Student: A tryptophan sits on a helix at this site on enamine/imine deaminase, with loops alongside. How does a minibinder fit there?

The target sequence is: MRQSVHVSVSTHGPRRLASTGSPWEPKAGYSRAVRIGGTIAVTGTIGLEPDGSLAPTAGGQARRALAIVVASIEALGGQASDVIRTRIYVTDIGRFEEVAAEHAEVFAAIRPALTMVEVSRLILPGALVEVEADAVVLEG

The starting binder is: MISIEELRRRLKRAFENSKRVWEELPGPENKEEREKIIAGYKAESIELYKGFYQLHFAGKLTPEQTNRLLDMLIDIFPLVQRR

In silico complex, binder last:
């Protein structure tokens, strides 16, 4: 299912930067994703909905976070099949099945290296899941 | 959508309330009451972040306003996350 994700791109020498307009980006000095050559790194992403809310379940938040991750890679000229690494941080590892199911919906065909671990908290109140990813675009 | 003035007023109130909440928080021996109070304050913080994001993505905040409001939200967030 297609989800609405707005991603803008800027170029700074060899760096192509993706932004989702998050107010944290300028405050903490980061981009949603960065591409240099064939390598794309996507920052830890929570599943923020367009209306500023978070889904009530870890699975719902994971689905949104993954949509943002993939949209950011696409904005930088990659695709989900270029992903080689995902890291998922959850506040309740007991929810791993619903989060893993959403990850599989996106990546089952290419099976990137995955880490999922429990953390004591995430930066945003109500956040249950945070996802980061690395992608490598061949033919660089 | 919440107005900028209303969000600012609610954030100021939430920040001041967080000081009282922390000072009066029941000790570890009263875990159930302690968790209830933290959960209520956390719920308020969730609503305030949502209002902030709505204003931000609607283009209603200057960069300076965004930064100041986010600083206030950050201050509220660490206090709510304590166990």
């Amino acid at each position: 299912m297609r989800q609405s994700v707005h991603v803008s791109v800027s170029t700074h020498g060899p760096r192509r930067l993706a932004s989702t307009g998050s107010p944290w980006e300028p405050k903490a000095g980061y981009s949603r994703a960065v591409r240099i050559g064939g390598t794309i790194a996507v920052t830890g992403t929570i599943g923020l909905e367009p209306d500023g809310s978070l889904a009530p379940t870890a699975g719902g938040q994971a689905r949104r976070a993954l949509a943002i991750v993939v949209a950011s890679i696409e904005a930088l000229g990659g695709q989900a099949s270029d992903v080689i690494r995902t890291r998922i941080y959850v506040t309740d590892i007991g929810r791993f099945e619903e989060v893993a199911a959403e990850h599989a919906e996106v990546f089952a065909a290419i099976r990137p290296a995955l880490t999922m671990v429990e953390v004591s908290r995430l930066i945003l109140p109500g956040a249950l899941v945070e996802v980061e990813a690395d992608a490598v675009v061949l033919e660089g | 959508m919440i107005s900028i003035e209303e969000l600012r007023r609610r954030l100021k109130r939430a920040f001041e309330n967080s000081k009282r909440v922390w000072e009066e928080l029941p000790g570890p021996e009263n875990k159930e009451e302690r968790e209830k109070i933290i959960a209520g304050y956390k719920a308020e913080s969730i609503e305030l972040y949502k209002g902030f994001y709505q204003l931000h993505f609607a283009g209603k905040l200057t960069p300076e306003q965004t930064n100041r409001l986010l600083d206030m939200l950050i201050d509220i967030f660490p206090l709510v996350q304590r166990r």

Tutor: All structures and binding outcomes here are computed, and none has been checked by experiment. The binder's second helix lies across the target's Pro23, Trp24, Leu48, Leu124 and Pro125, while its third meets Pro23, Trp24 and Lys27. Each candidate makes swaps in the baseline, the best binder so far, and is compared with it.

Student: What comes of tyrosine in place of Phe57 and asparagine in place of Phe77?

Tutor: Predicted binding is improved, and this becomes the baseline. Loop residue Phe77 has no steady contact, whereas asparagine hydrogen-bonds to the target's Ile123 backbone and touches Pro125. The binder's Leu79 also gains a backbone hydrogen bond to target Arg121. On the second helix, Tyr57 keeps target Gly21 but loses Leu48. The loop bonds are a plausible cause, though neither swap is isolated.

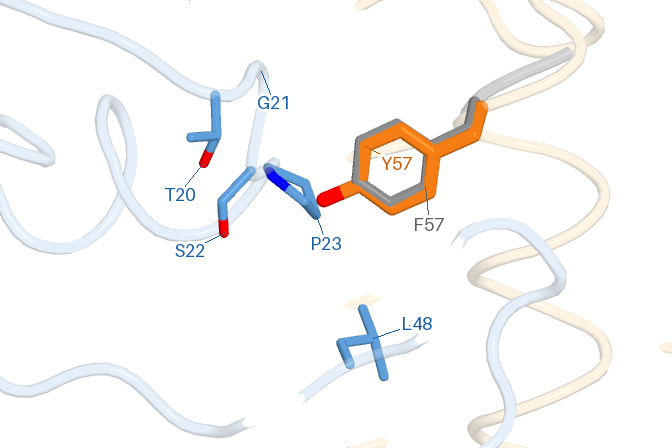
Tyrosine in place of Phe57 near target Gly21 and Leu48, with the old side chain gray, the new orange and target residues blue. Each close-up shows one of several predicted models, with close polar atoms joined by dashes; the text goes by what most predictions agree on, which may be fewer bonds.

Student: And lysine in place of Glu29, with phenylalanine in place of Tyr49?

Tutor: Predicted binding is reduced, so the baseline stays. Loop position 29 has no steady contact either way, and both rings at second-helix position 49 rest against the target's Leu124 and Pro125. The contacts don't explain the drop.

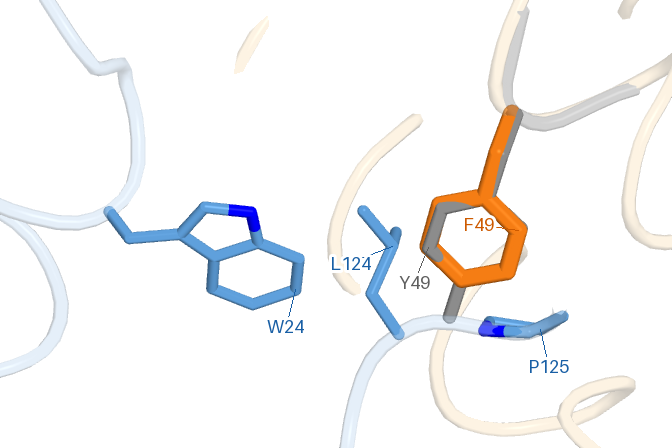
Phenylalanine in place of Tyr49, near target Trp24, Leu124 and Pro125.

Student: How about lysine in place of Arg10 and valine in place of Ser45?

Tutor: The pair is predicted to improve binding, and both enter the baseline. Position 10, on the first helix, stays outside the interface. Position 45, on the second, touches the target's Pro125 before and after. Nonpolar valine may suit that ring better, but the swaps share the credit.

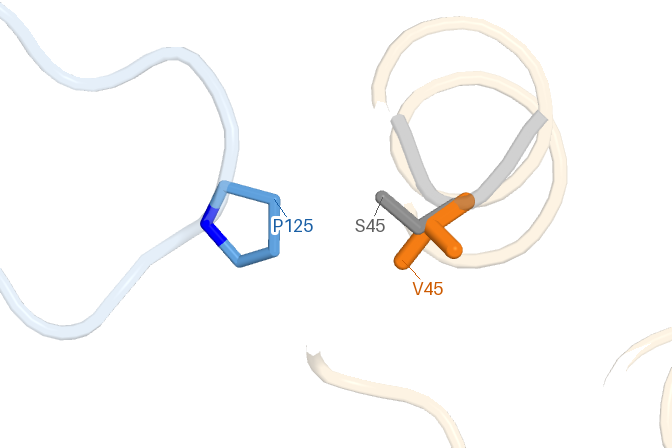
Valine in place of Ser45, beside target Pro125.

Student: What about alanine in place of both Pro78 and Gln81?

Tutor: That is predicted to impair binding. Neither loop residue has a steady contact in the baseline. Ala81 gains packing and a backbone hydrogen bond with the target's Arg121, but the binder's Leu79 loses both. Perhaps the rigid proline helps position this loop.

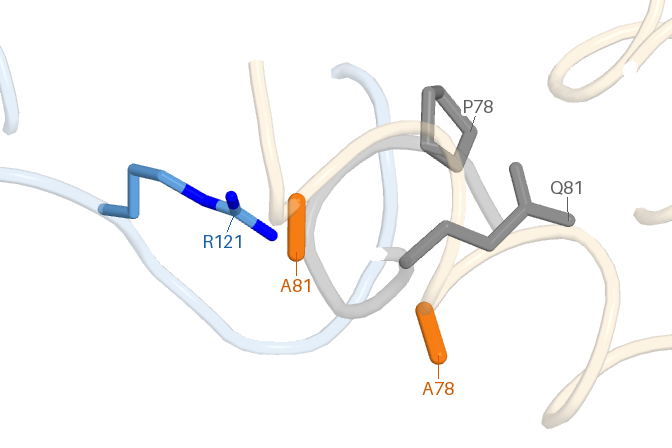
Alanine in place of Pro78 and Gln81 near target Arg121, with the old binder overlaid on the new pose.

Student: Suppose alanine in place of Gln81 comes with arginine in place of Lys50?

Tutor: Predicted binding is essentially unchanged, and neither is kept. On the second helix, Arg50 retains the target's Gly52 and Ser53 and adds a salt bridge to Asp51, without evident benefit. Ala81 has no steady contact, and its tolerance here casts suspicion on the earlier proline swap.

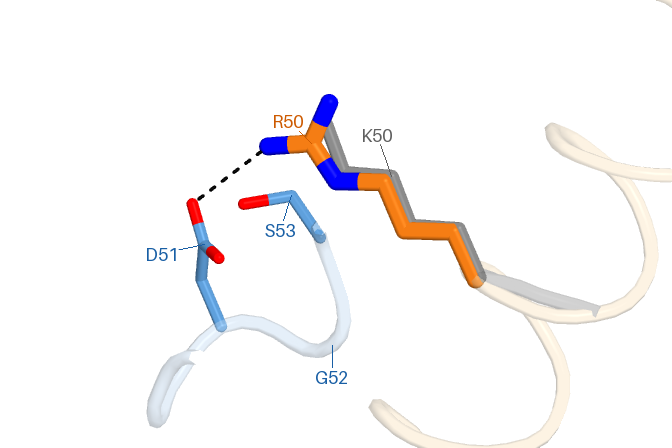
Arginine in place of Lys50, near target Asp51, Gly52 and Ser53.

Student: What of phenylalanine in place of Tyr49 with glutamate in place of Ile74?

Tutor: This candidate has reduced predicted binding. Position 49 keeps its partners, but third-helix position 74 loses the target's Trp24. A charged group probably replaces nonpolar packing poorly, and new contacts from the binder's Gln54 and Leu79 don't compensate.

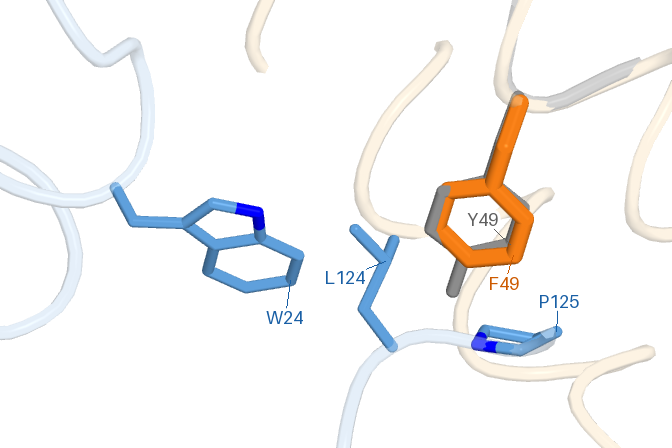
Phenylalanine in place of Tyr49, with target Trp24, Leu124 and Pro125.

Student: And alanine in place of Glu24, again with glutamate in place of Ile74?

Tutor: Again predicted binding is reduced. The binder's position 24, on the first helix, has no steady contact either way, while Glu74 once more gives up the target's Trp24. The repetition suggests that packing matters.

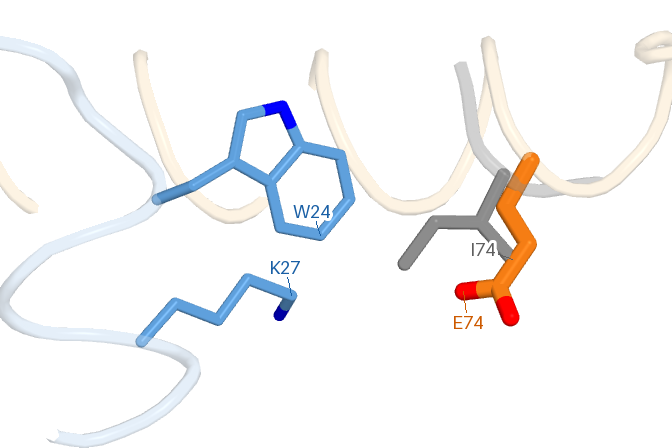
Glutamate in place of Ile74, near target Trp24 and Lys27.

Student: How do tyrosine in place of Leu70 and leucine in place of Ile74 fare?

Tutor: They are predicted to impair binding severely. On the third helix, Tyr70 hydrogen-bonds to the target's Trp24 but loses Pro23 and Lys27, and Leu74 only grazes Trp24. The binder's Tyr53 also loses its bond to Trp24 and its contact with Leu124. The bulkier ring may be disrupting its neighbors' fit.

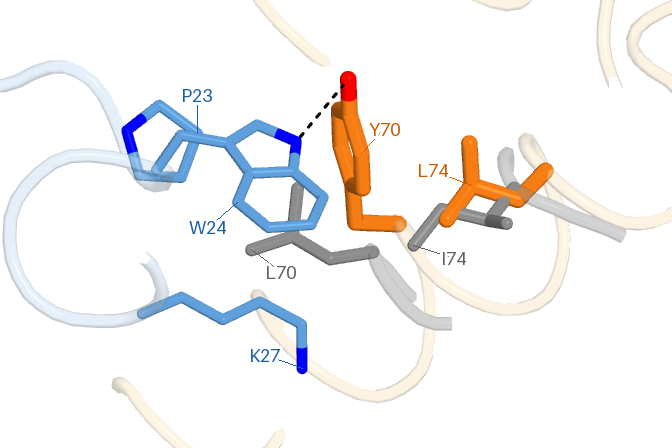
Tyrosine in place of Leu70 and leucine in place of Ile74, near target Pro23, Trp24 and Lys27.

Student: What about arginine in place of Lys50 with methionine in place of Tyr53?

Tutor: Predicted binding is greatly reduced. From the second helix, Tyr53 touches the target's Pro23, Leu48, Gly52 and Leu124 and hydrogen-bonds to Trp24. Methionine, lacking both ring and hydroxyl, keeps only Pro23. Arg50 bridges to target Asp51 and loses Gly52, but it is tolerated in an earlier candidate, making methionine the likelier cause.

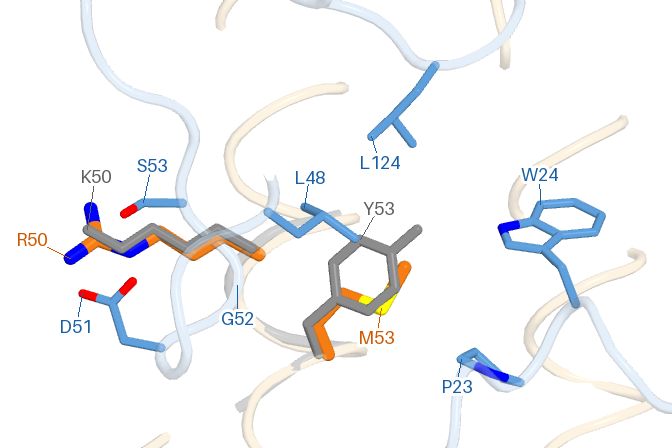
Methionine in place of Tyr53 and arginine in place of Lys50, near target Pro23, Trp24 and Asp51.

Student: And methionine in place of Tyr53 with glutamine in place of Arg82?

Tutor: Predicted binding is reduced here too, though less steeply. Met53 reaches only the target's Pro23 and Gly52. Loop residue Gln82 removes a positive charge near target Arg121, which may soften the loss.

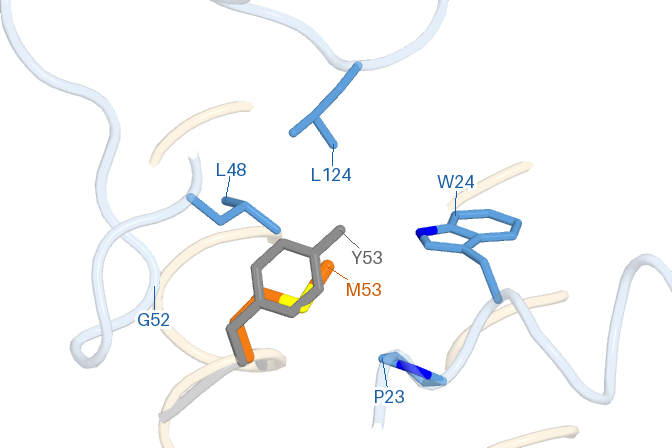
Methionine in place of Tyr53, among target Pro23, Trp24, Leu48, Gly52 and Leu124.

Student: What happens with phenylalanine in place of Lys50 and aspartate in place of Asn77?

Tutor: Predicted binding is sharply reduced. Phe50 keeps lysine's partners, while Asp77 trades the target's Ile123 and Pro125 for a salt bridge to Arg121. Unlike asparagine, aspartate's side chain cannot donate a hydrogen bond, which may matter here. The binder's Gln54 and Leu79 also lose hydrogen bonds, and Tyr57 leaves target Gly21.

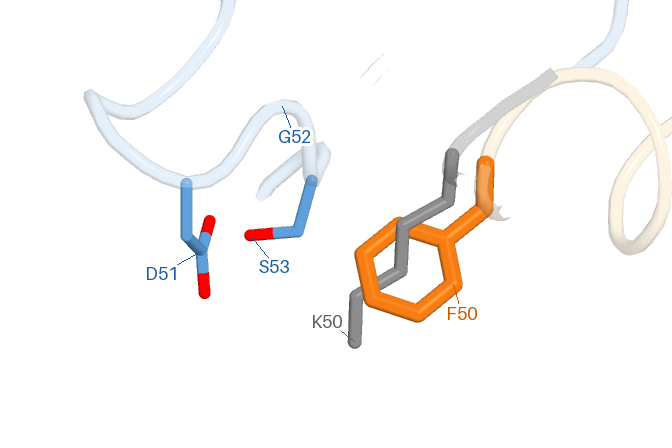
Phenylalanine in place of Lys50, near target Asp51, Gly52 and Ser53.

Student: How about methionine in place of Ile46 and tyrosine in place of Lys50?

Tutor: Together they are predicted to impair binding. Second-helix position 46 still meets the target's Pro125 and Gly126, and Tyr50 adds Asp51. However, the binder's Val45 and Tyr57 lose packing, and Gln54 loses its hydrogen bond. Larger side chains may shift the helix.

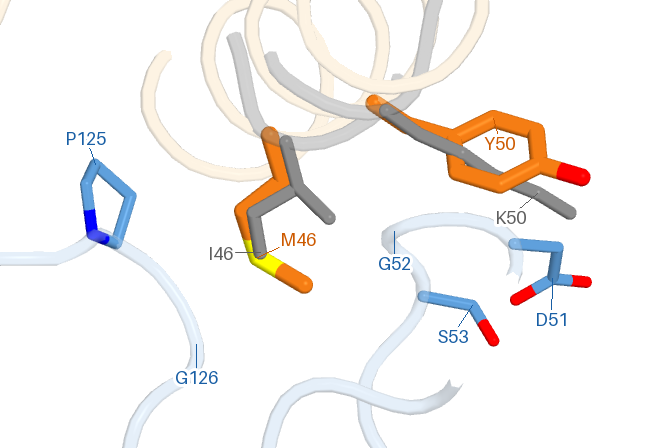
Tyrosine in place of Lys50 and methionine in place of Ile46, near target Asp51, Pro125 and Gly126.

Student: And phenylalanine in place of Tyr49 with serine in place of Leu70?

Tutor: Predicted binding stays about level, so the baseline holds. Phe49 adds contact with the target's Trp24, while Ser70 loses Pro23 but hydrogen-bonds to Lys27. The binder's Thr66, Ile74 and Leu79 also gain contacts, possibly offsetting the smaller side chain.

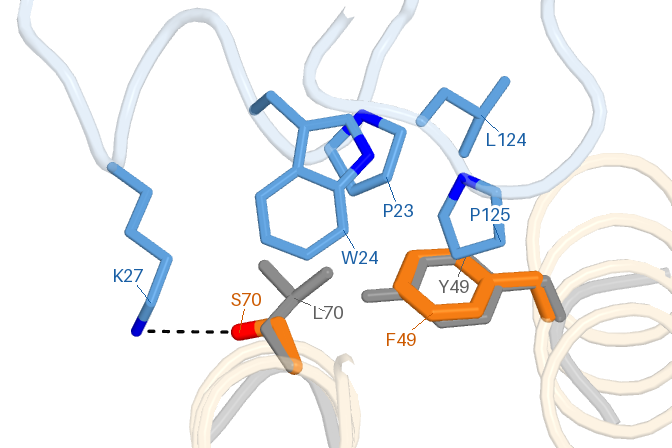
Phenylalanine in place of Tyr49 and serine in place of Leu70, near target Pro23, Trp24 and Lys27.

Student: What of alanine in place of Ile46 and methionine in place of Gln54?

Tutor: These swaps reduce predicted binding. Short Ala46 keeps the target's Pro125 but misses Gly126. Farther along that helix, Met54 touches target Asp51 but lacks glutamine's hydrogen bond to its backbone. Either loss could be responsible.

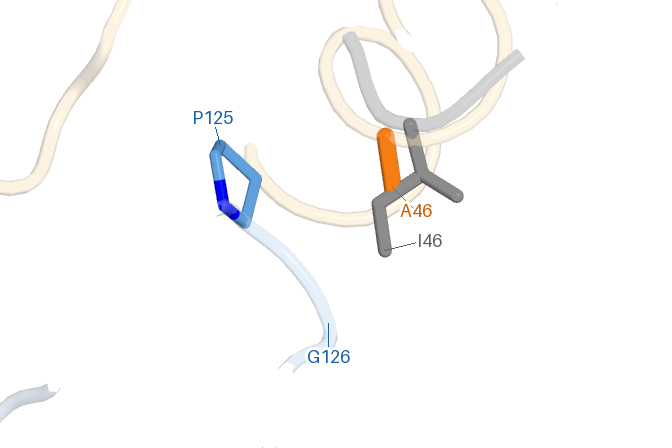
Alanine in place of Ile46, near target Pro125 and Gly126.

Student: How do histidine in place of Tyr57 and proline in place of Asp71 fare?

Tutor: A large reduction in binding is predicted. His57 moves from the target's Gly21 to Leu48 and Pro50, bonding to the latter's backbone. Pro71 forfeits the salt bridge to target Lys27 and may distort the third helix, since proline lacks a backbone amide hydrogen. The binder's Tyr53 also loses target Pro23.

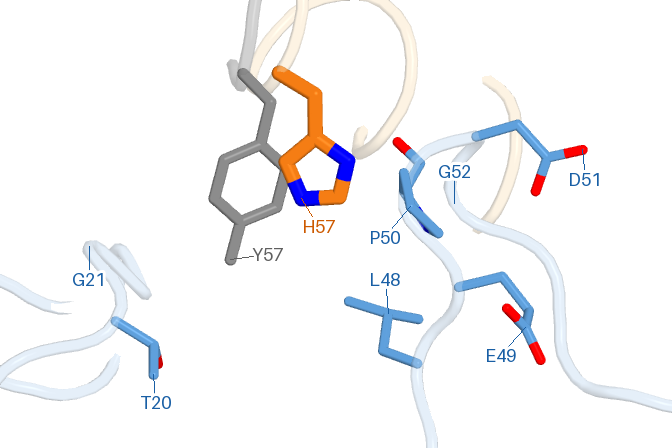
Histidine in place of Tyr57, near target Gly21, Leu48 and Pro50.

Student: What about glutamine in place of His56 and alanine in place of Leu79?

Tutor: They leave predicted binding roughly unchanged and are not kept. Second-helix Gln56 still touches the target's Pro23 but loses the hydrogen bond to Gly21. Ala79 stops packing against target Arg121, yet keeps Ile123 and its backbone bond to Arg121, which needs no long side chain.

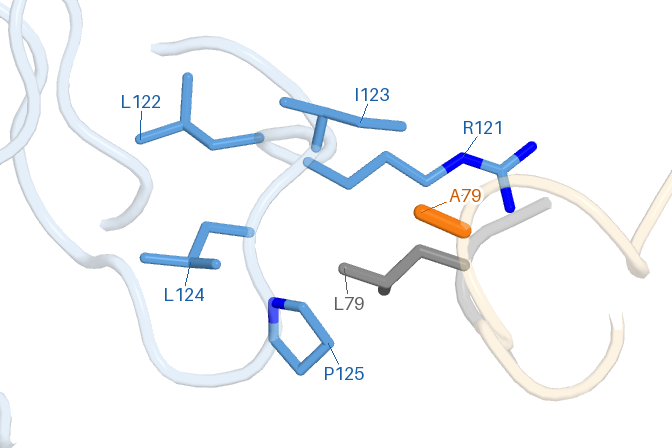
Alanine in place of Leu79, near target Arg121 and Ile123.

Student: And arginine in place of Gln54 with leucine in place of Asn67?

Tutor: Predicted binding is reduced. Arg54 touches the target's Asp51 without a salt bridge or the former backbone bond. On the third helix, nonpolar Leu67 loses the hydrogen bond to target Lys27. Both losses may contribute.

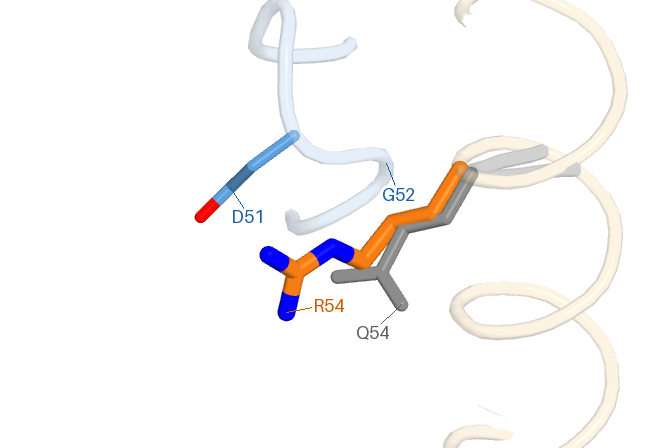
Arginine in place of Gln54, near target Asp51 and Gly52.

Student: Which design comes out best overall?

Tutor: The third candidate, whose interface is confidently modelled and whose predicted binding is improved over the start. It carries Lys10, Val45, Tyr57 and Asn77.

Its sequence is: MISIEELRRKLKRAFENSKRVWEELPGPENKEEREKIIAGYKAEVIELYKGFYQLHYAGKLTPEQTNRLLDMLIDINPLVQRR

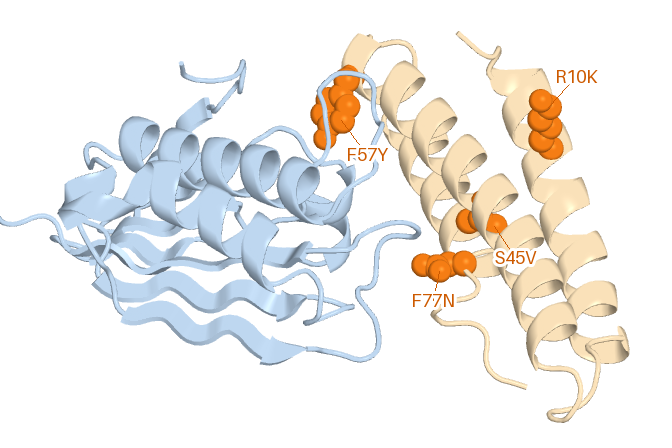
The final complex, with the target pale blue, the binder pale orange and side chains that differ from the start as orange spheres.

Student: So what does this target want from a binder?

Tutor: Paired swaps make single assignments tentative, but the predictions favor tyrosine at binder position 53 and isoleucine at 74 around the target's Trp24. Against target Pro125, they favor nonpolar Val45 and Ile46 and aromatic Tyr49. Their preferred polar partners are Asn77 and Gln54 for the target's Ile123 and Asp51 backbones, Asn67 and Asp71 for its Lys27, and the backbone at 79, perhaps steadied by Pro78, for its Arg121.

In the binder, they disfavor methionine at 53, negative charge at 74 or 77, aromatic bulk at 50 or 70, and proline at 71. Above all, they favor preserving existing packing and hydrogen bonds to the target's backbone over trading them for a new contact.